Student: The surface this nanobody covers is a helix and the loop after it, on a polyubiquitin-like protein.

The target is: MGKIFQVIIYGLRDEKIIIDLGSTEEEMNNTTVLELKTKIVLRLPGNSDSPEDLRLIFANKELKDSAKLSDYQIKDNSVILMILRLPGKN

The starting binder is: QLQLVESGGGLVQAGGSMRLSCAASGSISSDQAGWHRQAPGKQRELVAAIDPKGNNLDDSVKGRFTISRDNTKNTVYLQMNSLKVEDTAVYYCARVDPSRGARKYWGQGTQVTVSS

A model of the two together, with the target as the first chain:
Amino acid sequence: MGKIFQVIIYGLRDEKIIIDLGSTEEEMNNTTVLELKTKIVLRLPGNSDSPEDLRLIFANKELKDSAKLSDYQIKDNSVILMILRLPGKN
Amino acid sequence: QLQLVESGGGLVQAGGSMRLSCAASGSISSDQAGWHRQAPGKQRELVAAIDPKGNNLDDSVKGRFTISRDNTKNTVYLQMNSLKVEDTAVYYCARVDPSRGARKYWGQGTQVTVSS
Repeated sequence: MGKIFQVIIYGLRDEKIIIDLGSTEEEMNNTTVLELKTKIVLRLPGNSDSPEDLRLIFANKELKDSAKLSDYQIKDNSVILMILRLPGKN
Repeated sequence: QLQLVESGGGLVQAGGSMRLSCAASGSISSDQAGWHRQAPGKQRELVAAIDPKGNNLDDSVKGRFTISRDNTKNTVYLQMNSLKVEDTAVYYCARVDPSRGARKYWGQGTQVTVSS
């Protein structure tokens, strides 16, 4: 009877990524934003993606890498906006 | 300086099975790891991912593919069953290590060809 705690990541180009954060609320609450970004980056198809290229927005706040998800009141099935930096201009 | 080396690809008949391996030159114990594939004329797509604790984070091929990891061998595996011609693609291993702020790294790819 294992519950999977997860968040839903939406990108601006119709990317949708569901990220498994563990089987307990404590595991989800203690996940850092940086850890979440590494889970997201693995699932992206780009060749040079890194956590530094990724901005996450929840409740109109940009998430800081060192913070925990619980610091932002992120809960199971919360929806988080992802913005990838473009590697150049234009 | 190899970081990821895929092996195990090749030619297989439809309905068959194949196991891909991705050996890393260093520890993967803290890594997110996964497999993508790219068929001719198509965009690269994720097929499976696994976190440092061994939990699968995605099953995009309806349970026909299973990802696993062996941290003592610094290796990630993709077991592919019930192969279909549409599974023909180059399969790429990827890793991300959060402890170094590291970029995503890809292997060179291994060709999988499924014949009817």

How should I read the mutants?

Tutor: Every structure and change in binding here is a computed prediction, not an observation. Each mutant is compared with the template, the best binder so far. Mutations are always in the binder, and numbering runs sequentially along each chain, not by an antibody scheme.

Student: Binder Q32 lies against target T38, K39 and L42, and binder V96 against T38, V41 and L42. Does Q32W with V96F show enhanced affinity over the template?

Tutor: No, predicted affinity is greatly diminished, and no reliable binding position emerges. Two aromatic rings may crowd the helix, though neither can be blamed alone.

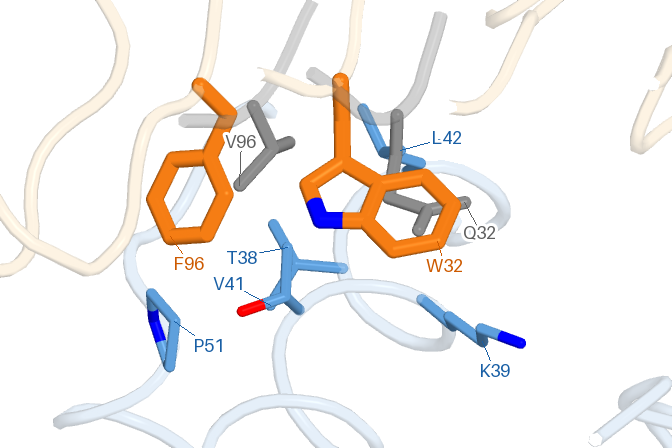
Q32W and V96F near target T38, K39, V41 and L42, with old side chains gray, new ones orange and target residues blue. Here and below, any dashes link polar atoms that lie close in one sampled model; only those that persist from model to model count as bonds in the text.

Student: Binder D51 and R95 just brush target K39 and L42, respectively. Will D51N with R95K let the binder engage more strongly?

Tutor: No, less strongly, the prediction says, and its placement is uncertain. Removing a negative charge near the target's lysine may contribute.

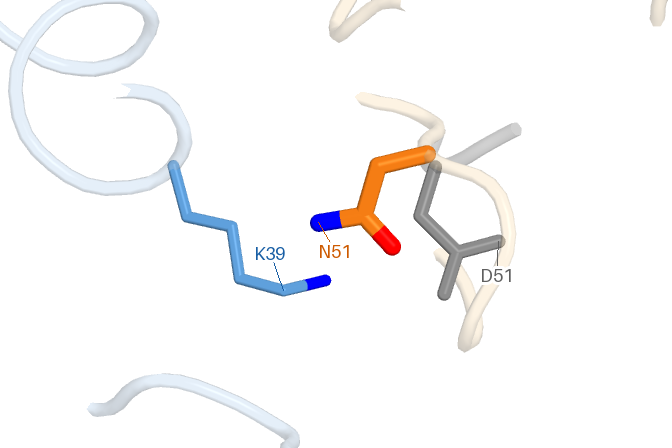
D51N overlaid on the template's pose, beside target K39.

Student: In CDR3, R103 grazes target D49 and S50, while K104 hydrogen-bonds to the target backbone at V41, L44 and D49. Suppose R103D and K104Q were introduced. What would happen?

Tutor: Binding would probably weaken sharply, with no dependable pose. Losing two positive charges and adding an acid near target D49 plausibly spoils the electrostatic match.

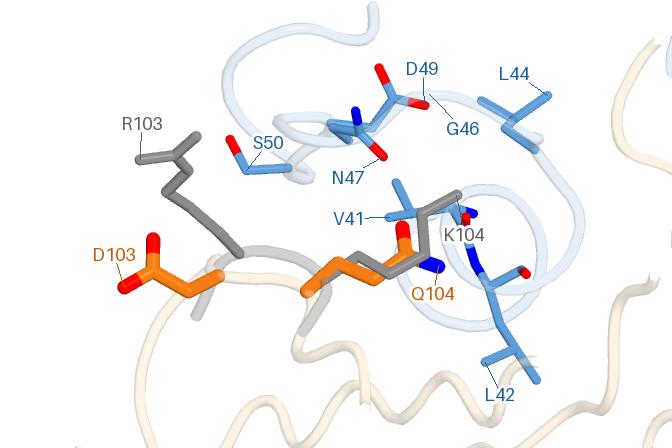
R103D and K104Q overlaid on the template's pose, near target V41, L44, D49 and S50.

Student: Binder D58 forms a salt bridge with target R43, and binder R95 skims L42. Is the D58E, R95E mutant worse at binding?

Tutor: Yes, it is predicted to be worse, and its position is unresolved. Glutamate keeps the charge at 58 but lengthens the side chain, while R95E reverses a charge. Either could matter.

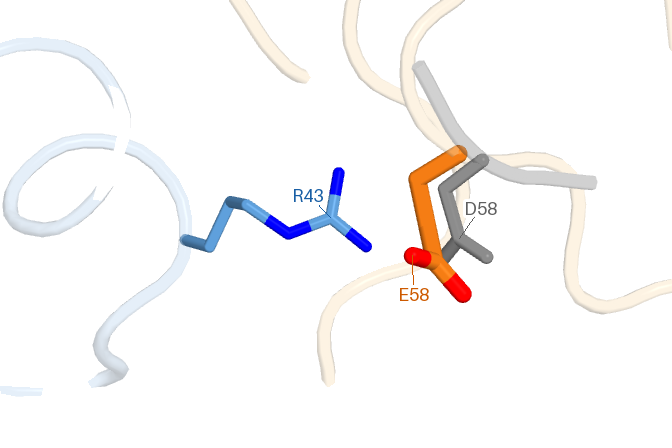
D58E overlaid on the template's pose, beside target R43.

Student: With D58W alone replacing that partner of target R43, does the binder still hold on as well?

Tutor: No, it is expected to hold on less well, without a settled pose. Tryptophan cannot form the salt bridge, and its bulk may suit this polar spot poorly.

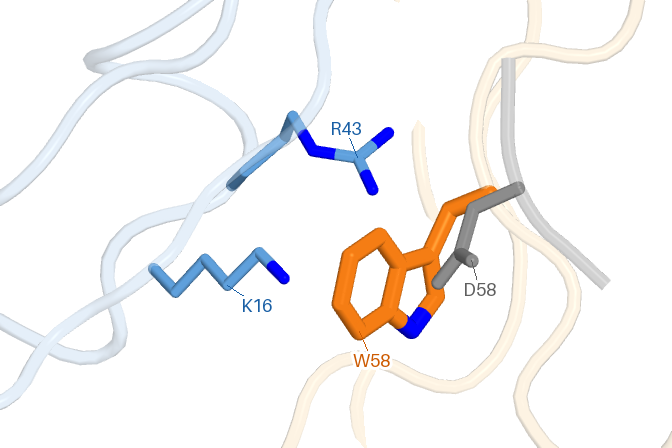
D58W overlaid on the template's pose, near target K16 and R43.

Student: Binder N56 has no lasting contact, and P98 lightly touches target L34 and T38. Would you expect N56E with P98D to destabilise the complex?

Tutor: Yes, it is likely destabilised a great deal. No clear arrangement shows why, but losing proline could loosen CDR3, and both new acids would be costly to bury.

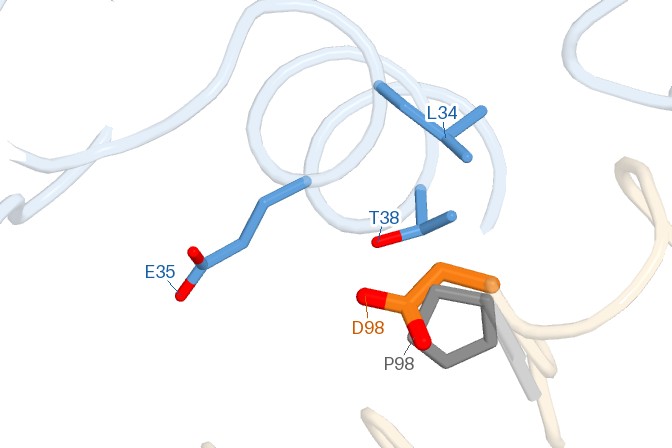
P98D overlaid on the template's pose, near target L34, E35 and T38.

Student: Back to binder K104, whose side chain bonds to the backbone of target V41 and L44. Does K104R show enhanced affinity?

Tutor: Yes, computed affinity is enhanced, and this becomes the template. Arginine keeps those bonds and adds the backbone of target L42 and S48, while its own backbone bonds to D49 and S50. Binder framework residue R44 also gains contact with target G46 and N47. Arginine's broad guanidinium group can donate to several carbonyls at once, which probably suits the end of a helix, where carbonyls lack their usual partners.

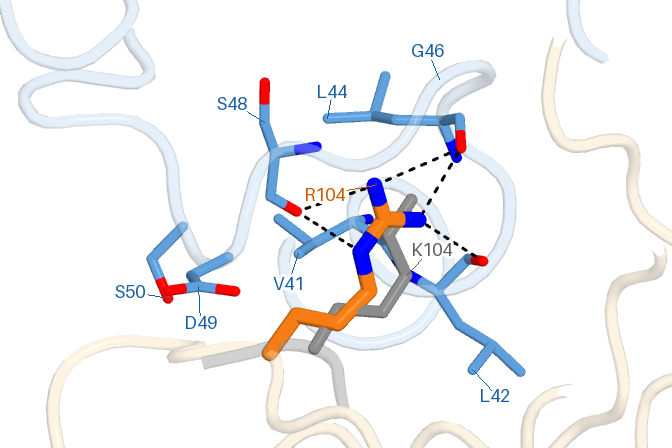
K104R among target V41, L42, L44, S48, D49 and S50.

Student: Binder G34 grazes target L42, and binder V96 rests on T38, V41 and L42. Will G34S with V96W make it engage more strongly?

Tutor: No, far less strongly in the prediction, with no trustworthy pose. Both mutants with an aromatic at 96 fare badly, suggesting limited room, although neither isolates that position.

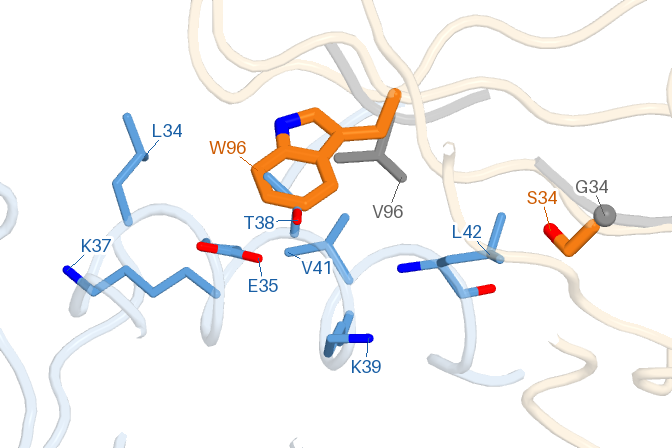
G34S and V96W overlaid on the template's pose, near target T38, V41 and L42.

Student: In this template, binder K53 only just reaches target E27. Suppose K53V were introduced. What would happen to binding?

Tutor: It would probably weaken greatly, and the binder's placement becomes unclear. So faint a contact does not explain so large a loss.

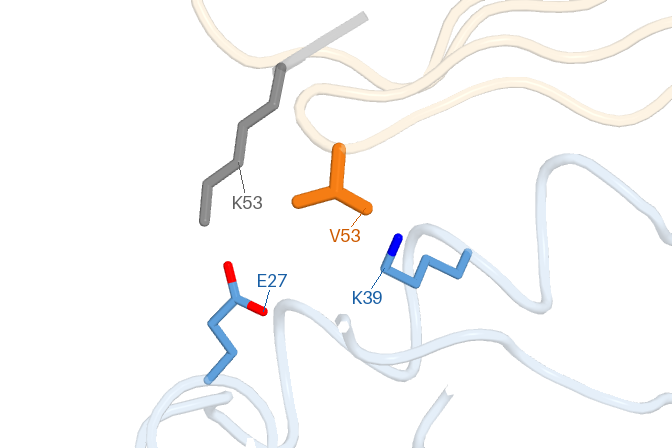
K53V overlaid on the template's pose, near target E27 and K39.

Student: Binder A33 and K53 brush target L42 and E27, respectively, and binder A102 sits against K37 and T38. Is the A33E, K53V, A102I mutant worse at binding?

Tutor: Yes, far worse by prediction, again without a defined pose. K53V alone already hurts this template, so we learn little about the other two.

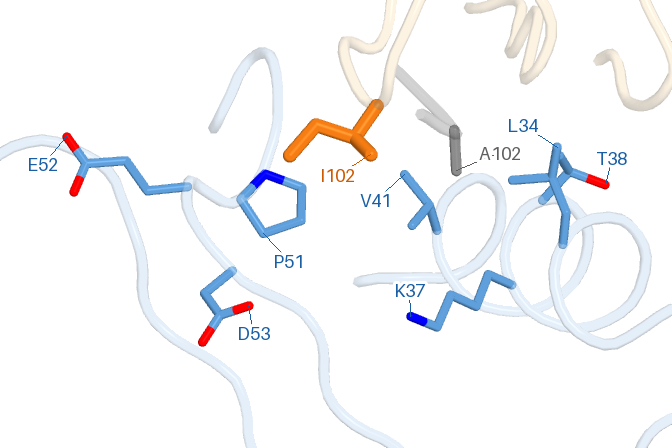
A102I overlaid on the template's pose, near target L34, K37, T38 and V41.

Student: Binder G34 skims target L42, binder D58 pairs with R43, and binder P98 grazes L34 and T38. With G34L, D58N and P98G, does it still hold on as well?

Tutor: No, it is modelled to hold on far less well, with no convincing placement. Added bulk, a lost charge and a floppier loop are all possible causes.

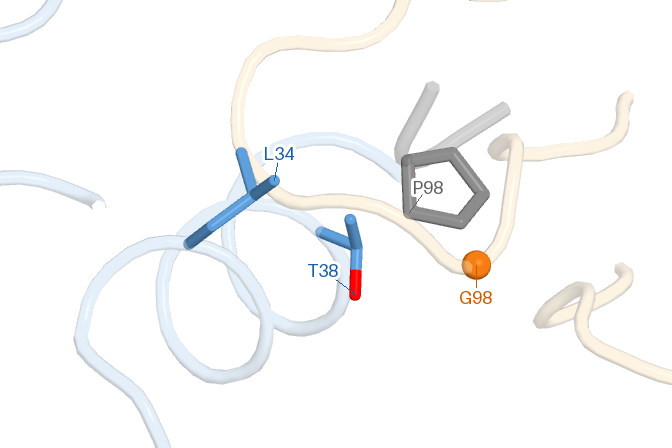
P98G overlaid on the template's pose, beside target L34 and T38.

Student: Take binder D58, paired with target R43, and binder A102, against K37 and T38. Would you expect D58Q with A102V to destabilise the complex?

Tutor: No, stability likely stays about the same, so the template stays too. Binder Q58 makes no lasting contact, but V102 extends to target L34 and V41. Binder K53 gains bonds to target T31 and E35, and binder N56 to R43, while binder Q32 leaves L42. These gains may offset the lost salt bridge.

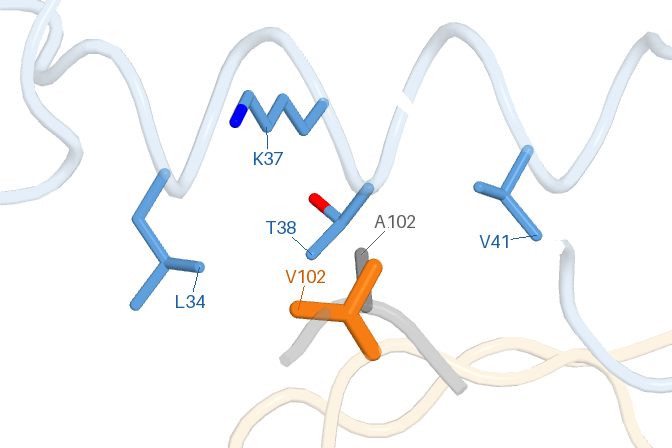
A102V against target L34, K37, T38 and V41.

Student: Binder Q32 touches target T38, K39 and L42. Does Q32Y alone show enhanced affinity?

Tutor: No, predicted affinity is diminished. Tyrosine keeps target T38 and K39 but loses L42. Binder R44, R104 and W106 each lose a contact with the target loop, so the ring may nudge the binder enough to disturb that grip.

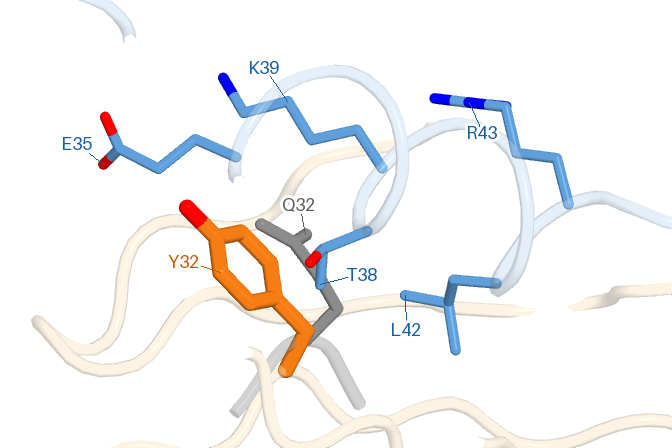
Q32Y near target T38, K39 and L42.

Student: Binder N55 has no regular contact, A102 meets target K37 and T38, and R103 now leans on target S50. Will N55T, A102I and R103K let the binder engage more strongly?

Tutor: Yes, more strongly as modelled, and all three join the template. Binder I102 covers target L34, K37, T38 and V41, binder K103 lies against D49, and T55 still has no steady partner. Binder N56 gains hydrogen bonds to target D20 and R43. Isoleucine burying more of the helix's nonpolar face is a plausible reason, but the mutations are not separated.

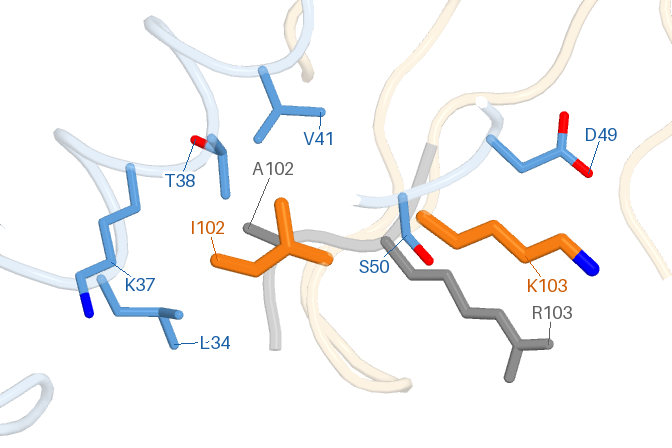
A102I and R103K with target L34, K37, T38, V41, D49 and S50.

Student: Binder K53 now hydrogen-bonds to target T31 and forms a salt bridge with E35, while binder N56 and I102 have the contacts you just described. Suppose K53Y, N56Y and I102V were introduced?

Tutor: Binding would probably weaken severely, leaving no credible pose. Two large rings may disrupt CDR2's polar contacts, and valine offers the helix less surface.

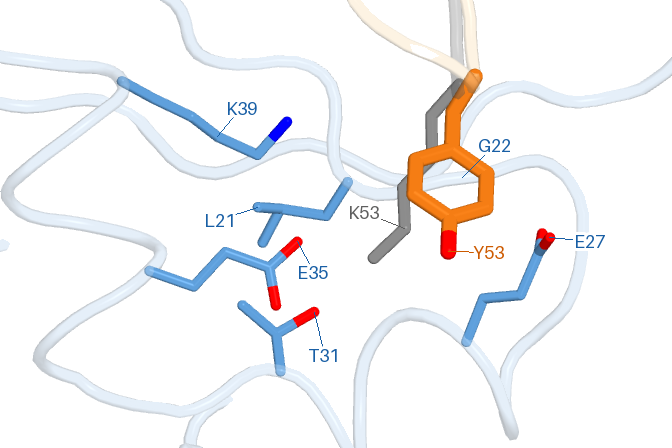
K53Y overlaid on the template's pose, near target L21, G22, T31 and E35.

Student: Binder K53 and N56 keep those partners in the template, and R104 bonds to the target backbone at V41, L42, L44, G46 and S48. Is the K53D, N56S, R104G mutant worse at binding?

Tutor: Yes, it is predicted to be much worse, with its position undetermined. Glycine removes the whole side chain that grips the helix end, and aspartate may repel target E35.

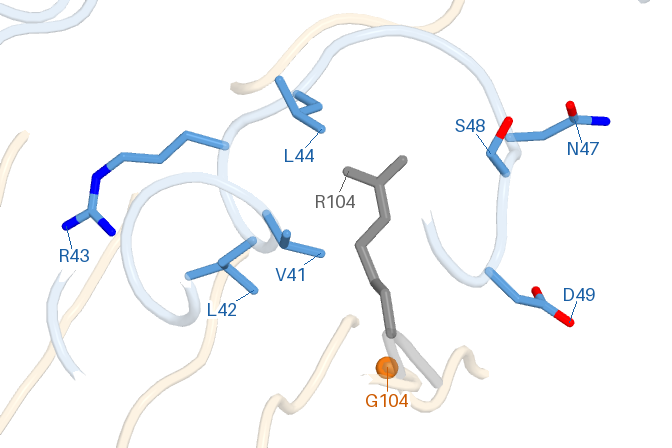
R104G overlaid on the template's pose, near target V41, L42, L44, S48 and D49.

Student: Binder A33 grazes target L42, and binder K53 bonds to T31 and E35. With A33E and K53V, does this template still hold on as well?

Tutor: No, it is computed to hold on far less well. The binder shifts, with V53 against target I57 and E33 just reaching target L12. Binder N56 loses both hydrogen bonds, and P98 leaves target L34. An acid may be hard to accommodate near target L42, though A33E never appears alone.

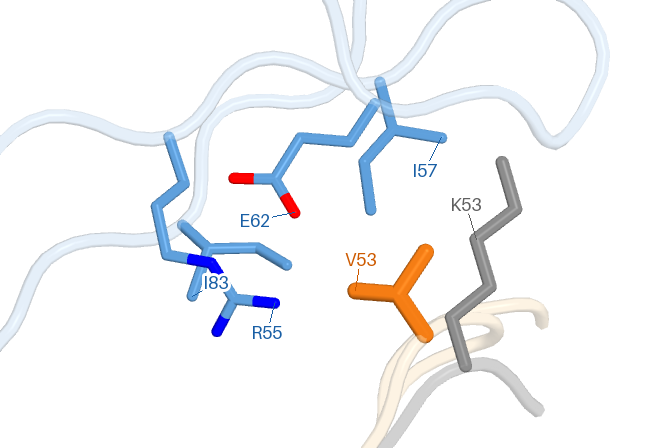
K53V near target R55, I57, E62 and I83, with the template overlaid on the new pose.

Student: Binder Q32 now rests on target T38 and K39, and binder K53 still bonds to T31 and E35. Would you expect Q32Y with K53V to destabilise the complex?

Tutor: No, the complex is likely stabilised, and both are kept. Binder Y32 retains target T38 and K39, binder V53 settles against L21 and G22, and binder D51 gains a salt bridge with R43. Each mutation alone is unfavorable on the previous template, so the benefit seems to depend on their pairing, on the intervening mutations, or on both. The contacts do not tell us which.

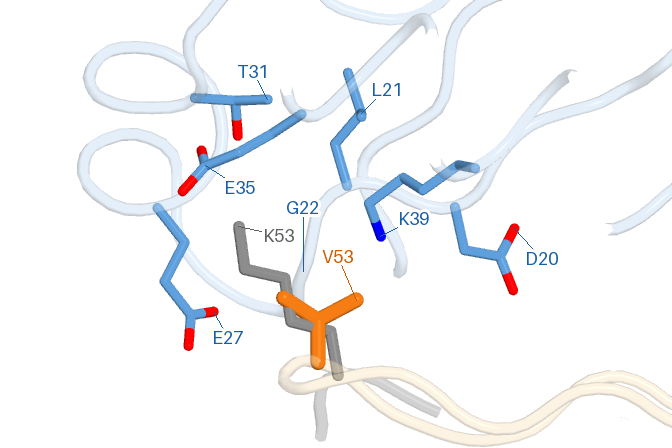
K53V near target D20, L21, G22, T31 and E35.

Student: Which design comes out best overall?

Tutor: That last mutant, predicted to bind far better than the start. It carries Q32Y, K53V, N55T, A102I, R103K and K104R.

Its sequence is: QLQLVESGGGLVQAGGSMRLSCAASGSISSDYAGWHRQAPGKQRELVAAIDPVGTNLDDSVKGRFTISRDNTKNTVYLQMNSLKVEDTAVYYCARVDPSRGIKRYWGQGTQVTVSS

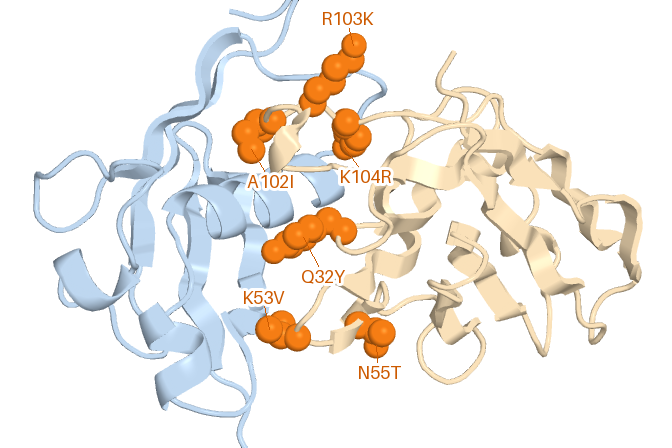
The final complex, with the target pale blue, the binder pale orange and side chains that differ from the start as orange spheres.

Student: So what does this target want from a binder?

Tutor: The predictions favor arginine at binder position 104, donating hydrogen bonds to the target backbone where the helix turns into the loop. That is the one gain traced to a single mutation. Binder framework residues R44 and W106 hold the same loop. Along the target's L34, T38, V41 and L42, the predictions favor nonpolar side chains of modest size, as in binder V96, P98 and I102.

In CDR2 they favor polar partners: binder D51 for target K39 and R43, and binder N56 for target D20 and R43. Binder Y32 and V53 are favored only together, in the final background. The combinations to avoid include those with aromatics at binder position 96, acids at 33 or 103, or replacements for G34 or P98, and those that remove the positive charge at 104. Each of those warnings comes from mutants with several changes, so the individual blame remains uncertain.